Designing a minibinder against YigI

The target is YigI, a medium/long-chain acyl-CoA thioesterase from Gammaproteobacteria. The site combines its N-terminal helix with the end of a later helix and the neighbouring loops.

Target sequence: MSDLHPALAAFSAQRSSAFTALVGIEFTAIERGQCTLRLAIEDKHFNSTGRAHGGVVFTLLDSAMGAAAFSVLEPHEVTATIECKINYTRAVTGGELECTGKVMHAGTRTIVVDGEVWQDGALVAKCLGTFARI

Starting binder, 76 residues: SAYTAEEIREIADAPRRLAAQDAGDENFARAARDLARAVERGELSDSDLQLVLRFLGQFDDEEVRRLARRIIERLQ

Predicted complex (target, then binder):
Amino acid sequence: MSDLHPALAAFSAQRSSAFTALVGIEFTAIERGQCTLRLAIEDKHFNSTGRAHGGVVFTLLDSAMGAAAFSVLEPHEVTATIECKINYTRAVTGGELECTGKVMHAGTRTIVVDGEVWQDGALVAKCLGTFARI
Amino acid sequence: SAYTAEEIREIADAPRRLAAQDAGDENFARAARDLARAVERGELSDSDLQLVLRFLGQFDDEEVRRLARRIIERLQ
């Protein structure tokens, strides 16, 4: 599986919601069945305890996994999240996060996607999700 | 390439059409222009062009959706 042409990757990134742009999510690699994102943690991401909101990490996962699922759809199909279960394994207090979504199984009606968030070689969160093919 | 010269022109023109409808979104307009140029220059593989058609089919623009469907069906 080869990387997408940079212009295609950039155009597909503009199809992301205004919300991912507001959060500051950067698409770094988009391939068929896989998407890698990066996020630099800024003041706007913190909750009152000095840790990044769990919703920030979830948004990163949802975006990467959704893009991965989208990349294996047929042209007329759309996708919708059936379920995503996230396990948070490490608090985020700054720095940069890297997230990868990877299609594990592309079925007739559903797509199973694996998601991971890493920071400095340590796992931050793990997600397994199921997406509908419509 | 499995695409005809006319199809390449149509695929390149579609992002430009979409950008014109979303006036004021400079990031989208720039990405659309860059994609159109890459398509015109023959820089995309056939599998990248197929993915372009998938993205185009997601837009709320009947002419763009019809174009994408027509080309995809011809190649099947």

All structures and binding outcomes here come from computation, not from measurement. Each mutant is made from, and compared with, the best design so far. Mutations are always in the binder.

1. Problem: What does changing leucine 44 to glutamine do? Solution: Predicted binding is weaker. This loop leucine packs against the target's His5, and the mutant has no reliable modelled pose. A polar amide may cover the histidine ring less well.

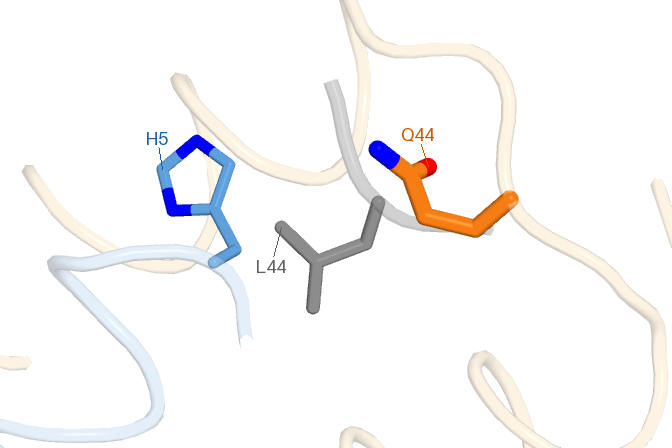
Leucine 44 to glutamine, overlaid on the earlier pose near His5, with the old side chain gray, the new one orange and target residues blue. The close-ups each come from a single predicted structure, whose polar contacts are dashed; the description keeps to bonds found in a majority of the models.

2. Problem: What about aspartate 34 to glutamate with leucine 44 to asparagine? Solution: The pair is predicted to be harmful. Asp34, in helix 2, only grazes the target's Ala7. No dependable pose emerges, but replacing Leu44 with another amide is the likelier cause.

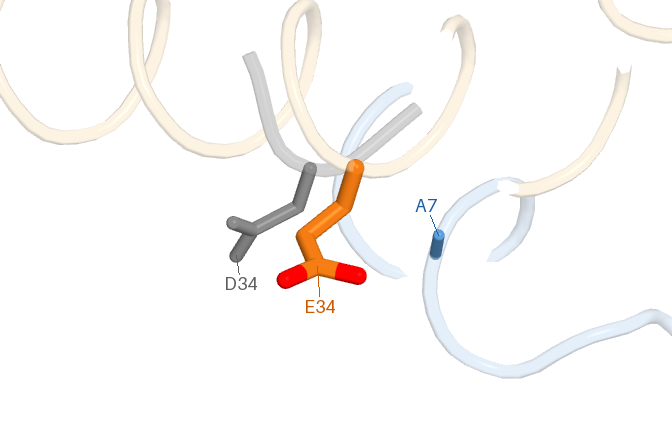
Aspartate 34 to glutamate, overlaid on the earlier pose near target Ala7.

3. Problem: How does aspartate 48 to leucine fare? Solution: Predicted affinity is lower. From helix 3, Asp48 hydrogen-bonds to the target's His5 backbone, touches Leu8 and forms a salt bridge with Arg32. Leucine can make neither polar interaction, which probably explains why the mutant cannot be placed with confidence.

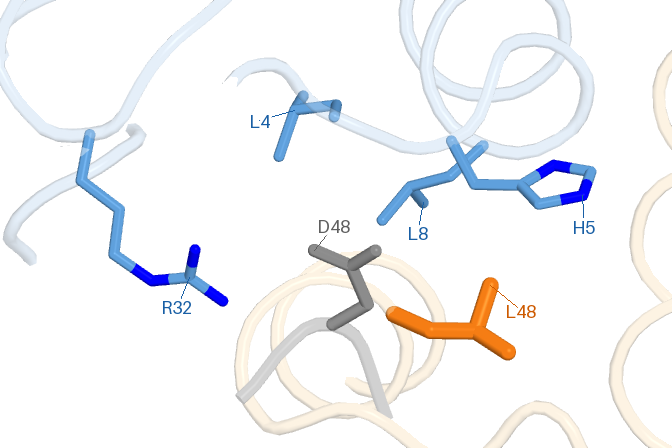
Aspartate 48 to leucine, overlaid on the earlier pose near target Leu4, His5, Leu8 and Arg32.

4. Problem: What follows from alanine 32 to valine with valine 52 to tryptophan? Solution: They are expected to hurt. The binder's Ala32 rests on target Phe11, and Val52 on target Leu8. The new pose is uncertain; either larger side chain could crowd the target's helix.

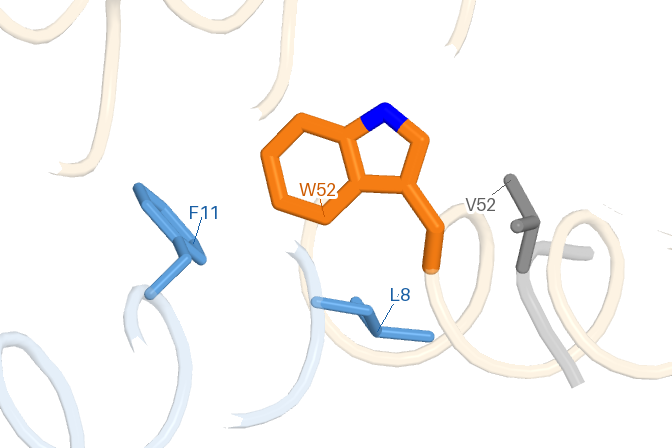
Valine 52 to tryptophan, with target Leu8 and Phe11.

5. Problem: And leucine 44 to glutamine together with serine 47 to glutamate? Solution: This is predicted to be damaging. Ser47's backbone hydrogen-bonds to target Arg32. Glutamate might pair with that arginine, but no trustworthy pose shows it, and Gln44 is already unfavorable alone.

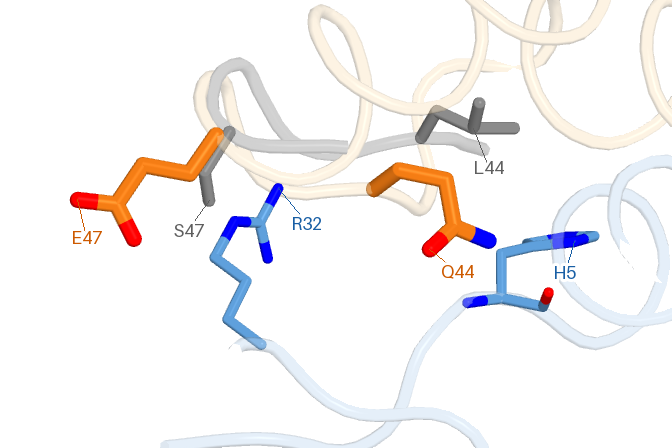
Leucine 44 to glutamine and serine 47 to glutamate, overlaid on the earlier pose near target His5 and Arg32.

6. Problem: What happens with arginine 54 to valine and phenylalanine 55 to serine? Solution: Predicted binding is weaker. In helix 3, Arg54 hydrogen-bonds to the backbone of target Ser71 and Leu73, although it lies near the like-charged Arg32. Phe55 packs against target Leu8, Ser12 and Phe70. The mutant has no settled pose, perhaps because the short replacements reach neither patch.

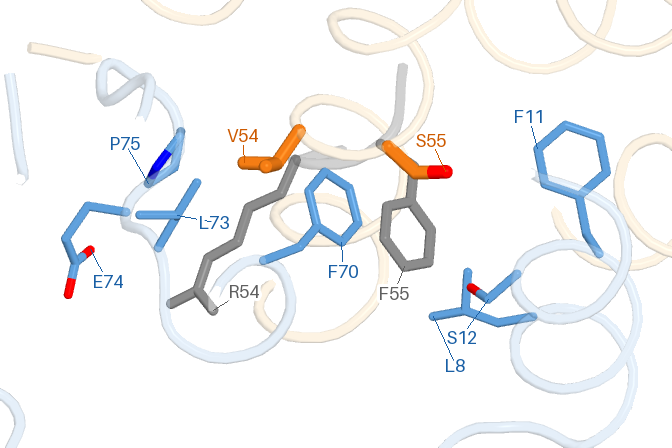
Arginine 54 to valine and phenylalanine 55 to serine, with target Leu8, Phe11, Ser12, Phe70 and Leu73 to Pro75.

7. Problem: How does leucine 35 to phenylalanine combine with leucine 51 to alanine? Solution: Predicted affinity is lower. Leu35, in helix 2, meets target Ala7, Leu8 and Phe11; Leu51, in helix 3, meets Leu4 and Leu8. With the pose unresolved, crowding at 35 and a gap at 51 are both plausible.

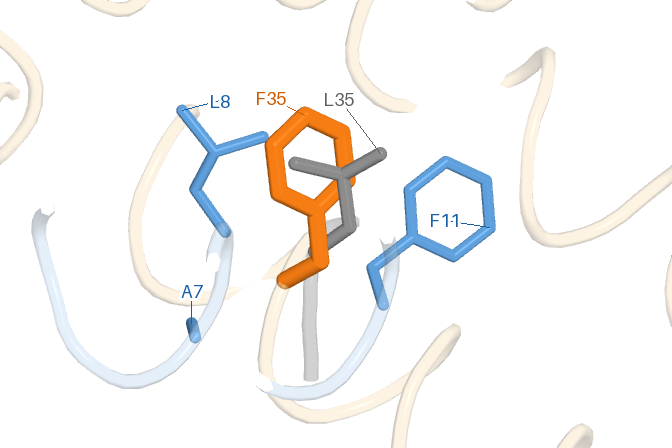
Leucine 35 to phenylalanine, with target Ala7, Leu8 and Phe11.

8. Problem: What does leucine 51 to asparagine do? Solution: It is expected to hurt. No reliable pose is found, and a small polar group presumably makes a poor partner for the target's greasy Leu4 and Leu8.

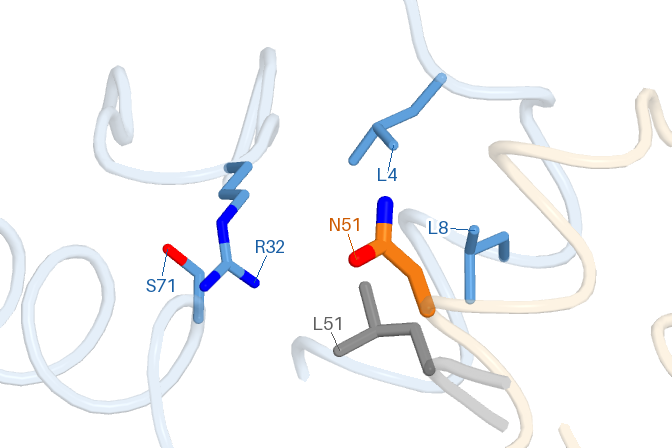
Leucine 51 to asparagine, with target Leu4, Leu8, Arg32 and Ser71.

9. Problem: What about leucine 35 to tyrosine? Solution: The mutation is predicted to be harmful. As with the Phe35 mutant, the pose is uncertain, suggesting that an aromatic ring fits poorly against target Ala7, Leu8 and Phe11.

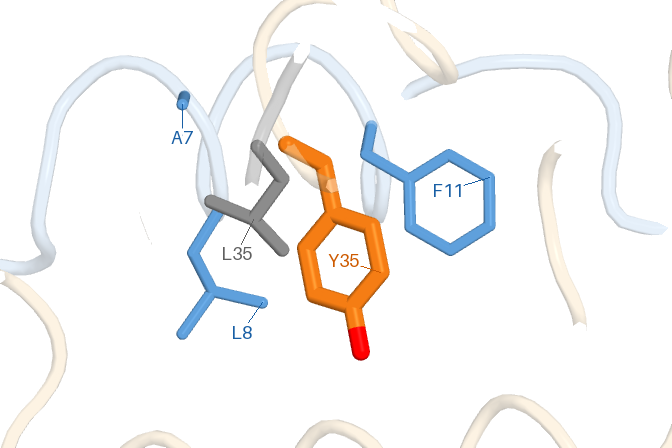
Leucine 35 to tyrosine, with target Ala7, Leu8 and Phe11.

10. Problem: What follows from leucine 51 to phenylalanine with phenylalanine 55 to glutamate? Solution: Predicted binding is stronger, and both mutations are kept. Phe51 retains target Leu4 and Leu8 and also reaches Ser71. Glu55 trades the old ring's packing for a salt bridge with target Arg15, while binder Arg69 loses touch with target His76. Fuller packing, charge pairing or both may account for the gain.

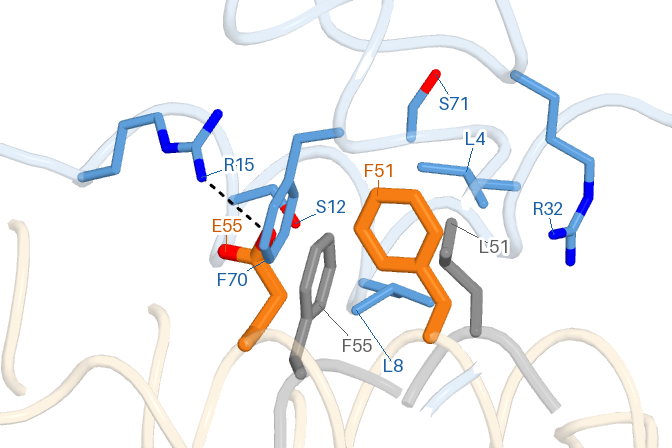
Leucine 51 to phenylalanine and phenylalanine 55 to glutamate, with target Leu4, Leu8, Ser12, Arg15, Arg32, Phe70 and Ser71.

11. Problem: How does leucine 18 to alanine fare with phenylalanine 51 to methionine? Solution: Predicted affinity is far lower, and no dependable pose remains. Leu18, in helix 1, only brushes target Phe11, so it may matter more to the binder's own fold. Losing the Phe51 ring could also contribute.

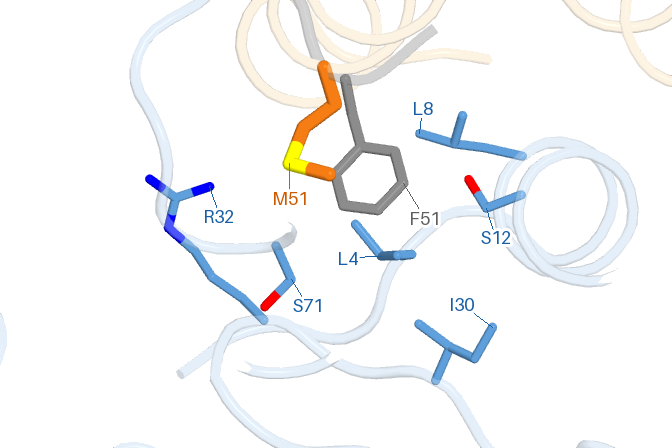
Phenylalanine 51 to methionine, with target Leu4, Leu8, Ser12, Ile30, Arg32 and Ser71.

12. Problem: And phenylalanine 28 to alanine with phenylalanine 51 to methionine? Solution: This pair is predicted to be damaging. Met51 keeps the same target partners. In helix 2, however, Ala28 retains target Gln14 but loses Phe11, as does binder Ala31. Uncovering Phe11 may outweigh new hydrogen bonds from Arg54 and Glu55 to the target's Glu74 backbone and Ser12.

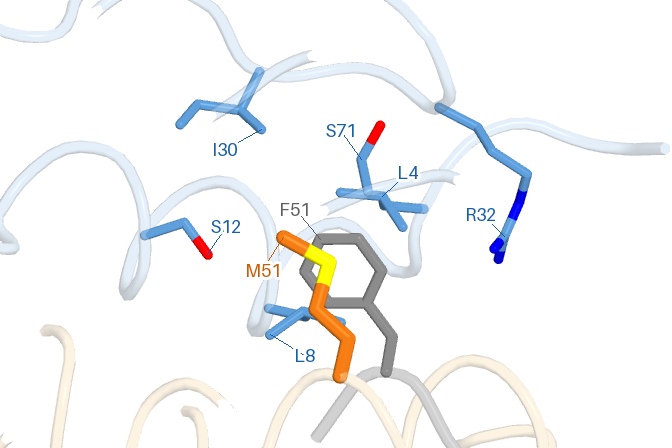
Phenylalanine 51 to methionine, with target Leu4, Leu8, Ser12, Ile30, Arg32 and Ser71.

13. Problem: What happens with arginine 54 to lysine and glutamate 62 to proline? Solution: Predicted binding is much stronger, and both are carried forward. At this stage Arg54 only packs against target Phe70, Leu73 and Pro75. Lysine keeps that packing and hydrogen-bonds to the backbone of Phe70, Ser71 and Leu73, where a helix end offers carbonyls suited to a positive group. Position 62 has no steady target contact either way, though proline may stiffen the start of helix 4. Neither mutation is tested alone.

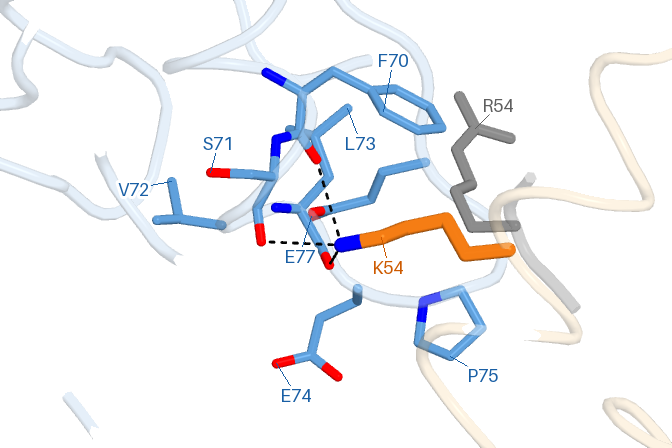
Arginine 54 to lysine, with target Phe70 to Pro75 and Glu77.

14. Problem: What about phenylalanine 59 to glutamate with isoleucine 72 to threonine? Solution: They are expected to hurt. Loop residue 59 swaps packing on target Phe11 for a salt bridge with Arg15, while Thr72, in helix 4, still touches target Pro75. Binder Ala31 and Glu55 gain contacts too, but these apparently cannot repay the lost hydrophobic surface.

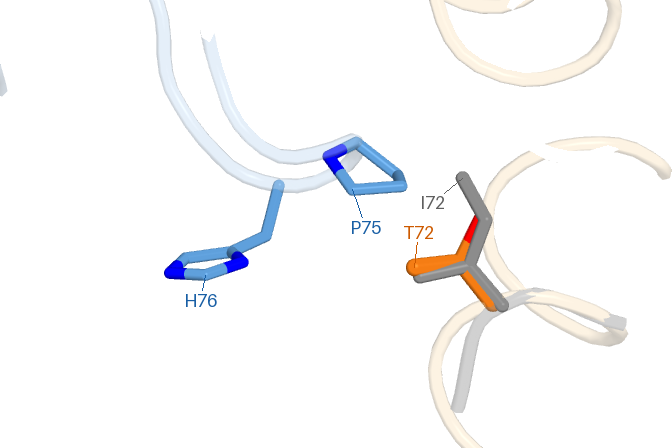
Isoleucine 72 to threonine, with target Pro75 and His76.

15. Problem: How does leucine 44 to alanine combine with phenylalanine 59 to tyrosine? Solution: Predicted affinity is much lower. Tyr59 keeps target Phe11 and adds Arg15, and Glu55 gains a hydrogen bond to Ser12. But Ala44 and its neighbour Glu43 both lose their packing on target His5, the likelier cause given the other mutants at 44.

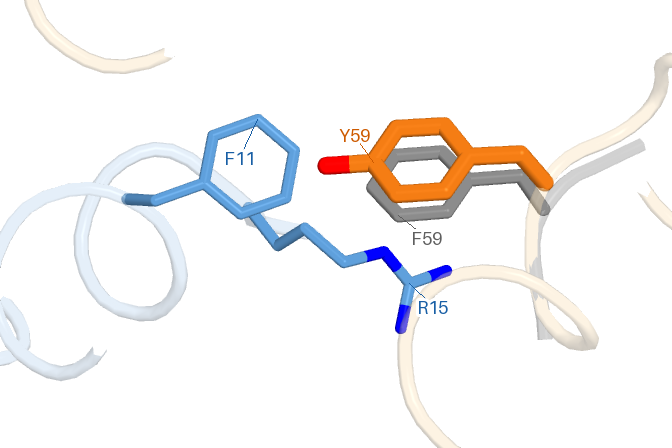
Phenylalanine 59 to tyrosine, with target Phe11 and Arg15.

16. Problem: What does glutamine 50 to serine do? Solution: It is predicted to be helpful, and is kept. Gln50, in helix 3, packs against target Pro75, whereas serine hardly reaches it. The binder's Gln76 now meets target His76. A smaller side chain may let this loop settle closer, though the contacts do not establish why.

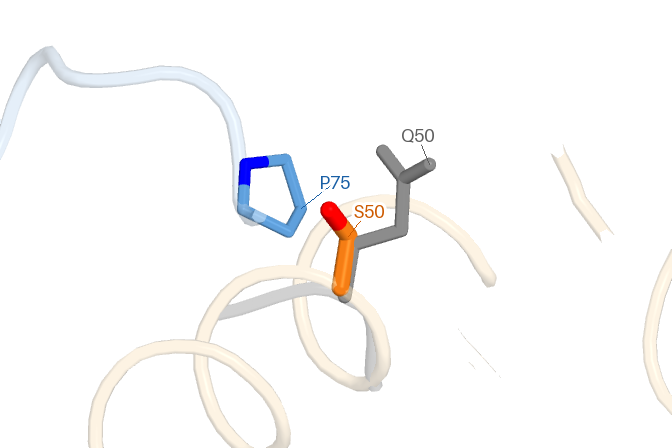
Glutamine 50 to serine, with target Pro75.

The best design overall carries Ser50, Phe51, Lys54, Glu55 and Pro62. Its modelled interface is confident, and its predicted binding is far stronger than the starting design's.

Final sequence: SAYTAEEIREIADAPRRLAAQDAGDENFARAARDLARAVERGELSDSDLSFVLKELGQFDDPEVRRLARRIIERLQ

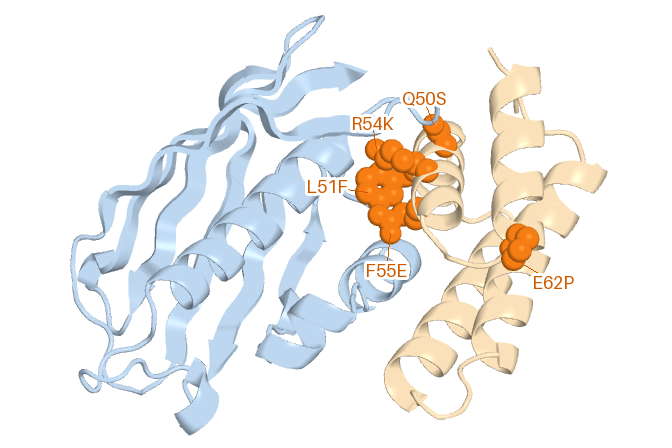
The final complex, with the target pale blue, the binder pale orange and side chains that differ from the start as orange spheres.

What does this target want? The predictions favor hydrophobic cover for its Leu4, Leu8 and Phe11, supplied by binder Phe28, Leu35, Phe51, Val52 and Phe59, with small alanines at 31 and 32. They favor leucine at 44 against target His5, aspartate at 48 for the His5 backbone and Arg32, and a small serine at 50 beside Pro75. Lys54 at the target's helix end and Glu55 opposite Arg15 also feature, although they, like Phe51 and Pro62, arrive in paired mutations. The predictions argue against small or polar residues at 44 and 51, aromatic rings at 35, removing the carboxylate at 48 and, more tentatively, giving up packing on Phe11.